The target is Probable Fe(2+)-trafficking protein from Koribacter versatilis.

Target sequence: MAHMVKCVKLGREAEGLEEPPFDSELGQKIYNNVSAEAWRGWTEHQKMLLNEYRLQPWKKEHQEFLVQQMEAYFFGEGSEAPKEFVPPSH

Starting minibinder: SAAKRAERRFGFQILIQALALPRDRFLADPGLFDRMMREMAEADADNPDVTPAVRARDERRMQAVINSPDPEREARRVIRELR

A model of the two together, with the target as the first chain:
């Protein structure tokens, strides 16, 4: 049915995504290591970030912030947003 | 350069995936999409890889995600097309 991964976020084997979410090294890493369930957890967290920080995802700095948060959410420490991060006005 | 084009493609994929999540902001504020397009055009003003045709294509893709009955599925479709 679907490919199974040892999901790093859940700590167990679970159903993976149908395809990498991005055409990049990060996208492949997520595809290999993150379950669909954990990905949905990230998208809920991402909605919170977009709202709390009034992010404009067409801005490069905001894209970089989202990538950093995504990497930390799944693969490391430091998922906590910096206290002094202020999105550029505009 | 090839590296700059790949960086822009990845950034656009990030944008498309993120755009699917707060699409209600775009539906509630009819000027927001136009402001986004203007800001993107300003950021790309000196980039020869972003022609009017490229800008129009990217605009259609973003509009398709925002207006889709299933924005997350549409975003995945758009990201596949960018590969």

All structures and binding outcomes here are computed predictions, and experiments might show something different.

## Mutant 1

Could you tell me whether Q13K with L32V loses or gains predicted affinity relative to the starting design?

Result: It loses a great deal, so the starting design remains the current lead. K13 forms a salt bridge with target D23, but gives up glutamine's packing against target F22 and D23 and its hydrogen bond to the D23 backbone. Position 32 only grazes target W58 either way, making Q13K the likelier cause.

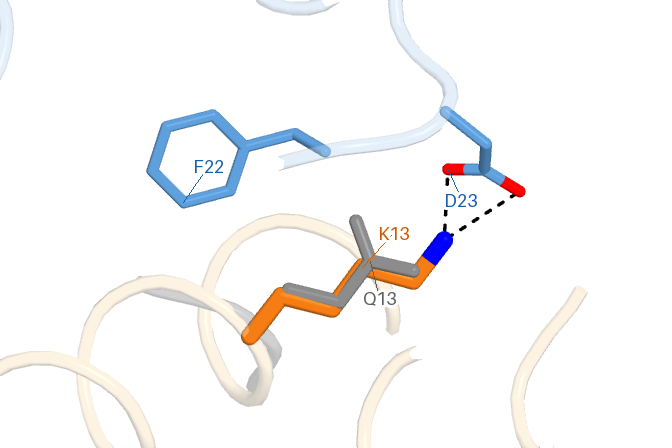
Q13K beside target F22 and D23, with the old side chain gray, the new one orange and target residues blue. Only one of the repeated predictions is pictured each time, with dashes for its possible hydrogen bonds; a bond that most other predictions lack is treated as absent in the text.

## Mutant 2

If R9Y and G11H were the only differences from the current lead, would predicted binding remain the same?

Result: No, it would increase, and both changes are carried forward. Y9 replaces a salt bridge to target D23 with packing and a hydrogen bond. G11 offers only a backbone hydrogen bond to target Q63, whereas H11 rests against K60 and Q63, plausibly filling empty space.

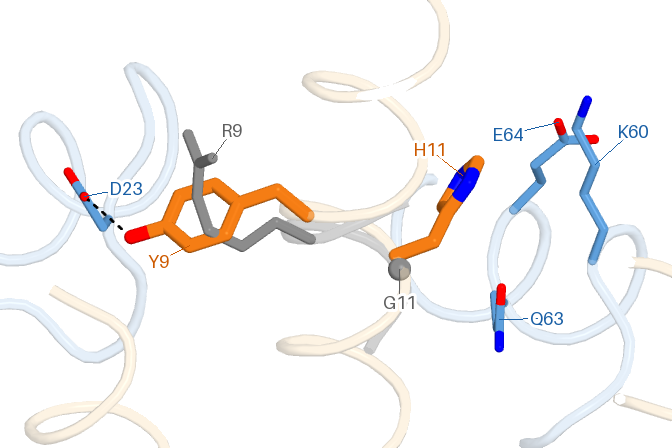
G11H and R9Y with target D23, K60, Q63 and E64.

## Mutant 3

Judge L15F with Q17M: does modelled binding drop?

Result: Yes, it drops. F15 keeps leucine's contacts with target P57 and W58 and adds Q63. M17 still lies against target F22 and W39 but lacks glutamine's hydrogen bond to Q46. Either change could be responsible.

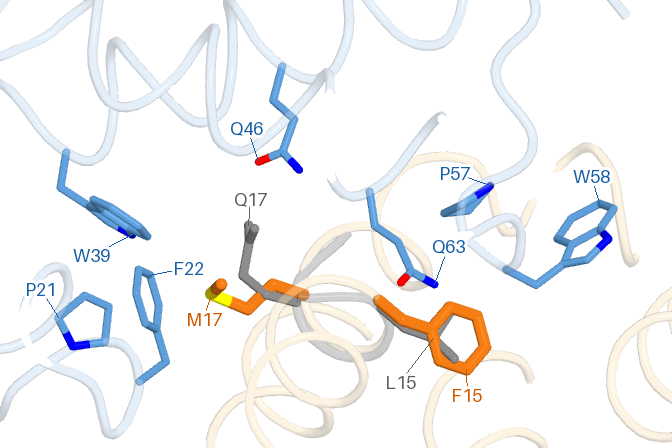
L15F and Q17M with target F22, W39, Q46, P57, W58 and Q63.

## Mutant 4

Does H11V with R25D lose or gain predicted affinity?

Result: It loses affinity. The short, branched V11 loses target K60 and hardly reaches Q63, while D25 drops arginine's hydrogen bond to the target L55 backbone. Binder E7 also loses its salt bridge to target K60.

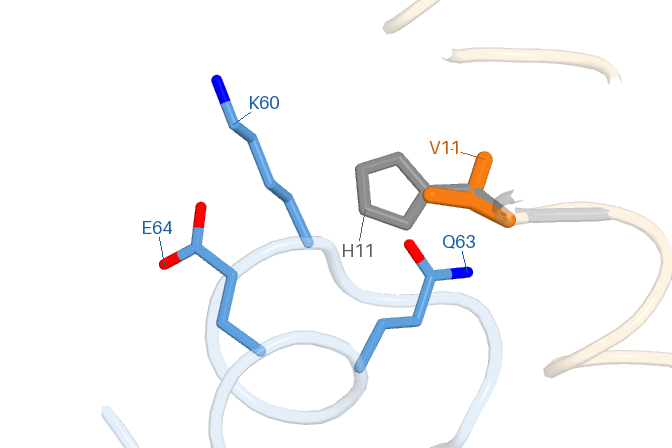
H11V near target K60, Q63 and E64.

## Mutant 5

With only H11W and M36D changed, would computed binding stay the same?

Result: No, it would fall sharply. The binder shifts, with W11 lying against target Q63, L66 and V67, and binder Y9 leaving target D23. D36 still meets target W58, but puts a charge against its ring. Both bulk and misplaced charge may contribute.

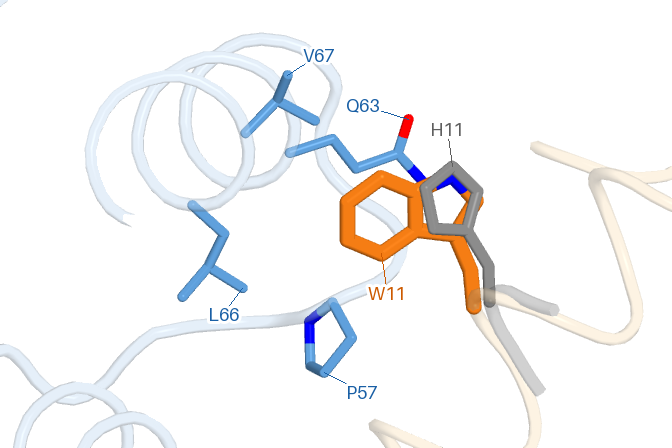
H11W near target Q63, L66 and V67, with the old binder laid onto the new pose.

## Mutant 6

Consider Q17Y with L19I: does predicted binding drop?

Result: Yes, steeply. Y17 keeps target F22 and W39 and trades the hydrogen bond to Q46 for one to the P21 backbone. Position 19 skims target P57 before and after. A rigid ring may fit poorly at 17, though the contacts do not explain so large a loss.

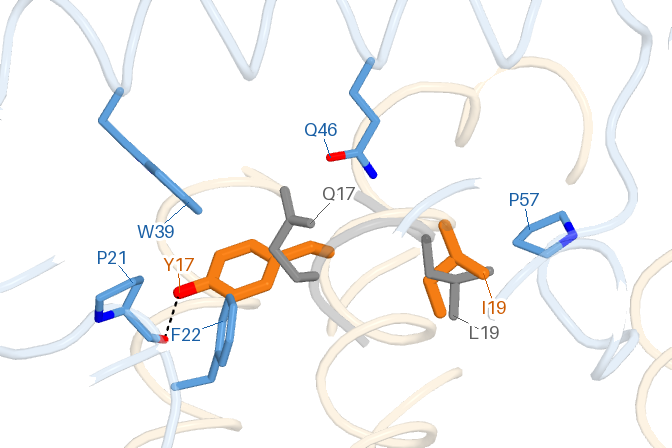
Q17Y and L19I with target P21, F22, W39, Q46 and P57.

## Mutant 7

Is Q13N with L21T expected to lose or gain affinity?

Result: It loses heavily. N13, one carbon shorter than glutamine, keeps target F22 but loses D23. L21 nestles among target T43, Q46, K47 and L50, whereas the small, polar T21 reaches only L50. Both replacements appear too short.

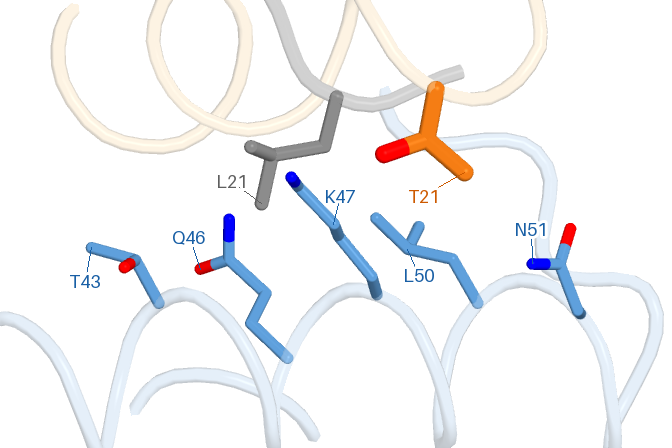
L21T facing target T43, Q46, K47 and L50.

## Mutant 8

If Q13R, E39F and E72W were the only differences, would predicted binding be unchanged?

Result: No, it would decrease greatly. In the current lead, Q13 holds target F22 and D23, E39 hydrogen-bonds to target W58, and E72 brushes target T43 and K47. The mutant cannot be placed reliably on the target, so its contacts offer no explanation.

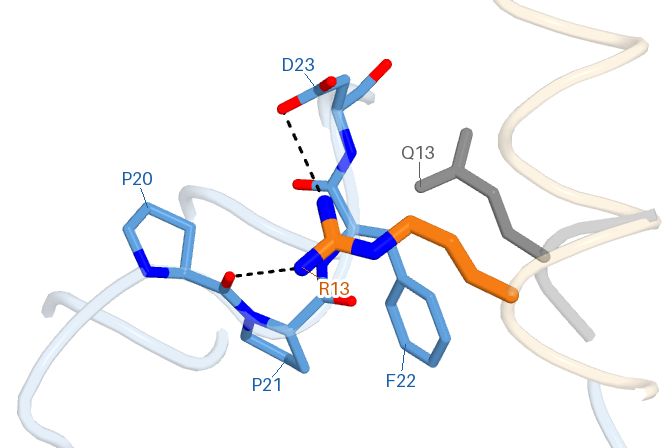
Q13R with target P20, P21, F22 and D23.

## Mutant 9

Judge H11N with E39L: does computed binding drop?

Result: Yes, it drops. The smaller N11 makes only glancing contact with target K60 and Q63, where histidine packs. The nonpolar L39 cannot accept the hydrogen bond that target W58 gives glutamate. Either loss could matter.

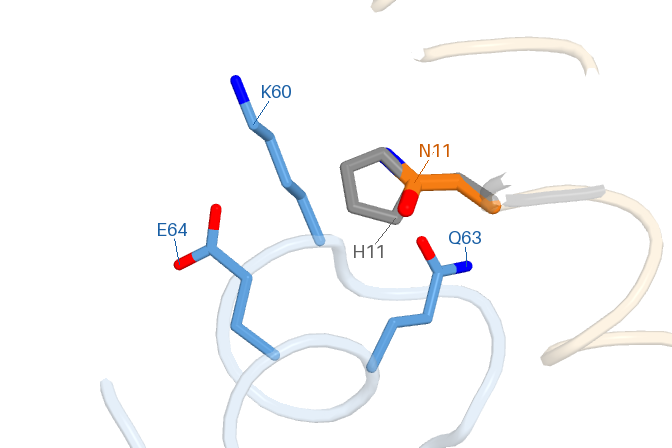
H11N beside target K60, Q63 and E64.

## Mutant 10

Please tell me: does Y9K with H11L lose or gain modelled affinity?

Result: It loses affinity. K9 swaps tyrosine's packing and hydrogen bond at target D23 for a salt bridge, while L11 preserves the packing against target K60 and Q63. The cost may lie at position 9 or in neighboring losses, including binder E7's salt bridge to target K60.

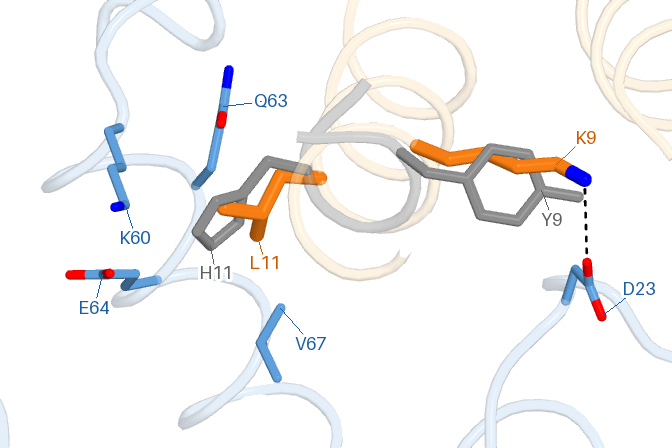
H11L and Y9K with target D23, K60 and Q63.

## Mutant 11

Would predicted binding remain the same with Y9R, R25F and R35Q?

Result: Yes, roughly, and the current lead stays. R9 only grazes target D23, F25 loses the hydrogen bond to the target L55 backbone, and position 35 remains at the fringe of target Q56 and W58. New contacts, such as binder F10 against target F22, may compensate.

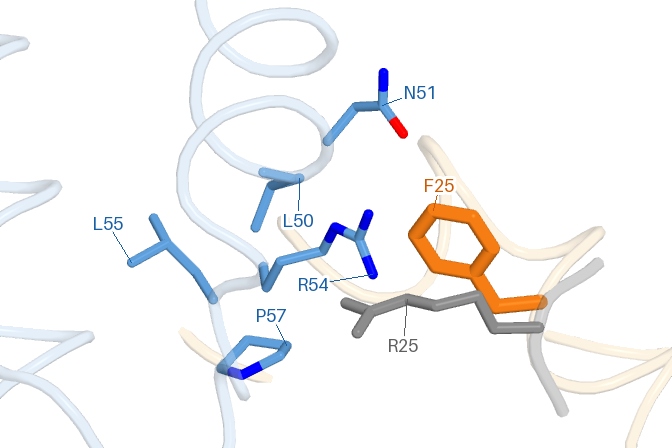
R25F near target L50, N51 and L55.

## Mutant 12

Assess R25Y with R80Y: does modelled binding drop?

Result: Yes, it drops. Y25 sits loosely by target L50, N51 and L55, without arginine's hydrogen bond to the backbone. Y80 forfeits the salt bridge to target E19, suggesting that positive charge is useful there.

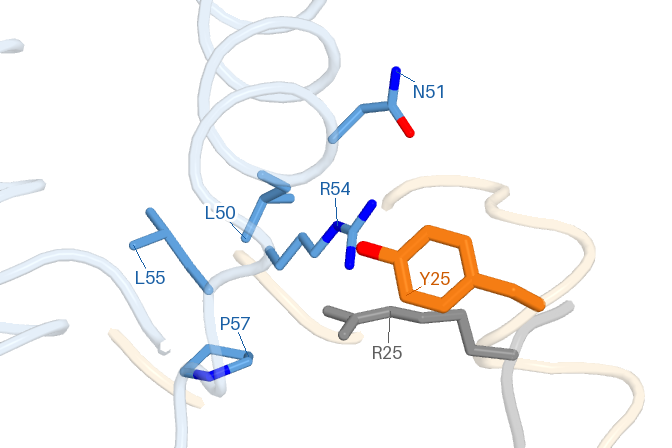
R25Y beside target L50, N51 and L55.

## Mutant 13

Does L15F with Q17R lose or gain predicted affinity against the current lead?

Result: It probably loses affinity. R17 exchanges the hydrogen bond to target Q46 for packing and a backbone hydrogen bond at target P21. F15 adds contact with target Q63, but binder F26 comes away from target W58, perhaps displaced by the larger ring.

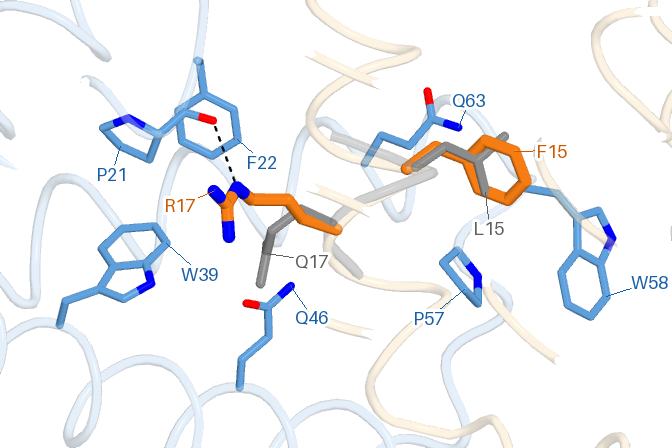
Q17R and L15F with target P21, F22, W39, P57, W58 and Q63.

## Mutant 14

If only Y9K, F10L and L15F differed, would computed binding hold?

Result: No, it would decrease. K9 forms a salt bridge with target D23, and L10 touches target F22 instead of S24 and V67. F15 again reaches target Q63 while binder F26 loses target W58. Every mutant carrying L15F so far looks worse, although none isolates it.

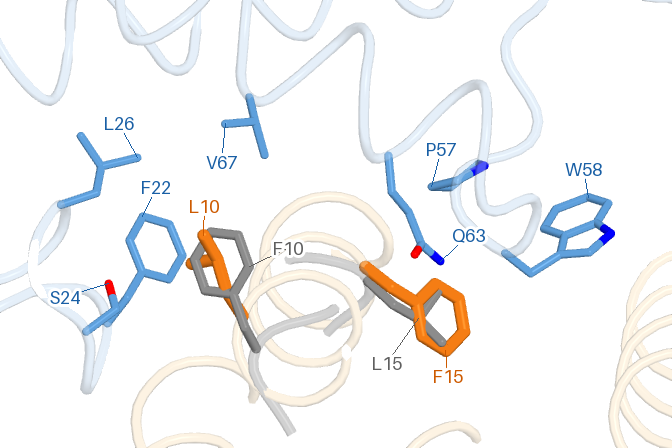
L15F and F10L with target F22, S24, P57, W58, Q63 and V67.

## Mutant 15

Judge Q17R with R76Q: does predicted binding drop?

Result: No, it climbs slightly, and this becomes the current lead. R17 gives up target Q46 but lays its long chain against P21, F22 and W39 and hydrogen-bonds to the P21 backbone. Where R76 has no steady contact, Q76 meets target E19 and bonds to the P20 backbone. Both may help secure this target loop.

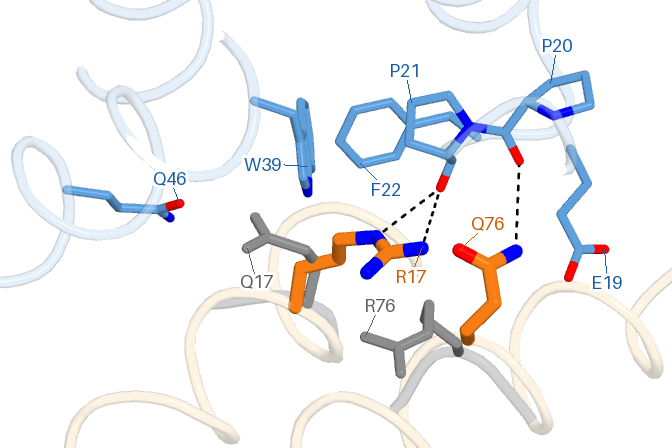
Q17R and R76Q with target E19, P20, P21, F22 and W39.

## Mutant 16

Can you say whether E7R, Y9R and R25Y together lose or gain modelled affinity?

Result: Neither, so the current lead stays. R7 loses the salt bridge to target K60 but also escapes the like charge of target E64. Y25 loses a hydrogen bond to the target L50 backbone, while R9 packs and forms a salt bridge with target D23. These effects may cancel.

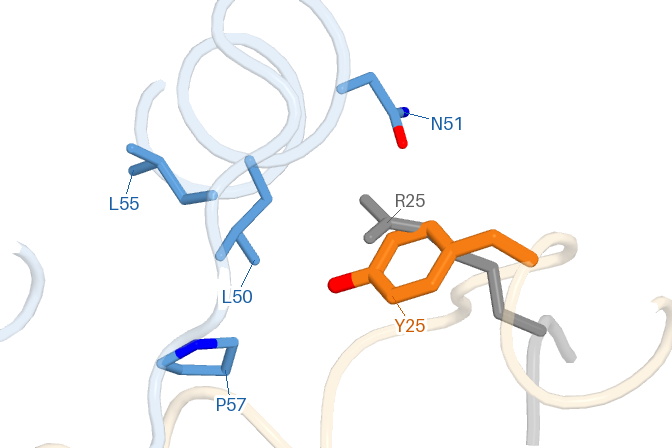
R25Y with target L50, N51, L55 and P57.

## Mutant 17

With F10Y, R17W and I79L as the only differences, would predicted binding stay level?

Result: No, it would fall a long way. Y10 loses target V67. W17 keeps target P21 and W39 and adds a backbone hydrogen bond to Q46, but loses F22. Position 79 stays marginal. Binder L21 also leaves target T43 and Q46, hinting that the bulkier rings disturb the helix's fit.

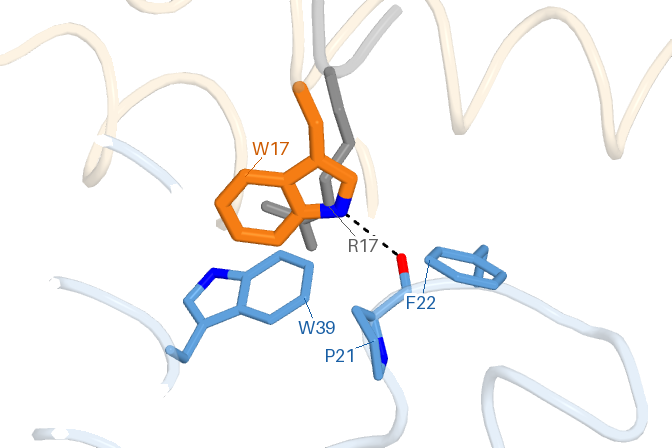
R17W against target P21, F22 and W39.

## Mutant 18

Weigh F10Y with E39Y: does computed binding drop?

Result: Yes, severely. Y10 keeps target S24 but loses F22 and V67, possibly because its hydroxyl is ill suited to these hydrophobic neighbors. Y39 leans on target W58 and K59 but lacks glutamate's hydrogen bond to W58.

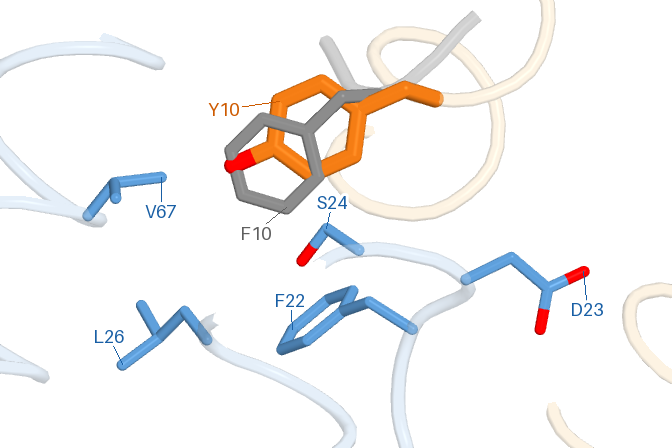
F10Y among target F22, S24, L26 and V67.

## Mutant 19

Do Y9R, H11L and D58E together lose or gain predicted affinity?

Result: They gain affinity, and all three are kept. R9 packs against target D23 as tyrosine does, with a salt bridge and a hydrogen bond to its backbone. L11 maintains contact with target K60 and Q63, and binder position 58 has no steady partner either way. Since L11 also appears in mutant 10, arginine's fuller grip compared with lysine may matter, though D58E cannot be excluded.

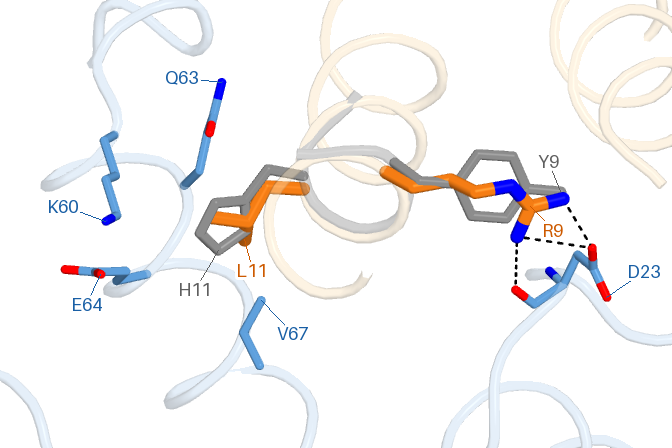
H11L and Y9R with target D23, K60 and Q63.

## The final design and its lessons

Mutant 19 is the best overall, with far better predicted binding than the start. It carries G11L, Q17R, D58E and R76Q, with position 9 back at arginine.

Final sequence: SAAKRAERRFLFQILIRALALPRDRFLADPGLFDRMMREMAEADADNPDVTPAVRAREERRMQAVINSPDPEREAQRVIRELR

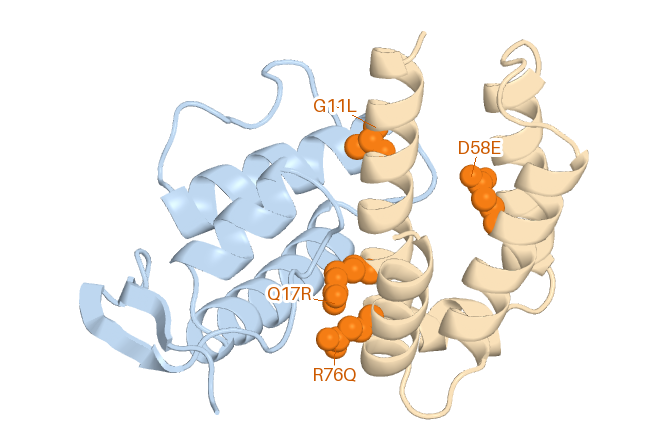
The final complex, with the target pale blue, the binder pale orange and side chains that differ from the start as orange spheres.

The predictions favor an interface carried by the binder's first helix, though each preference is inferred from grouped changes. Along the target loop from E19 to D23, they favor polar side chains long enough to bond to the backbone, namely binder R9, Q13 and R17. Tyrosine also serves at 9, and binder Q76 and R80 add support at target E19.

The hydrophobic contacts favor binder F10 and I14 against target F22 and V67, and binder L21 among target T43, Q46, K47 and L50. Binder position 11 suits a medium side chain, leucine or histidine, against target K60 and Q63. Target W58 is surrounded by binder L15, F26, L32, M36 and M40, with a hydrogen bond to binder E39.

The predictions disfavor binders that replace Q13, shorten L21, or carry tyrosine at 10, phenylalanine at 15 or large rings at 17. They also lean against valine, asparagine or tryptophan at 11, aspartate at 36, and aromatic or nonpolar replacements for E39.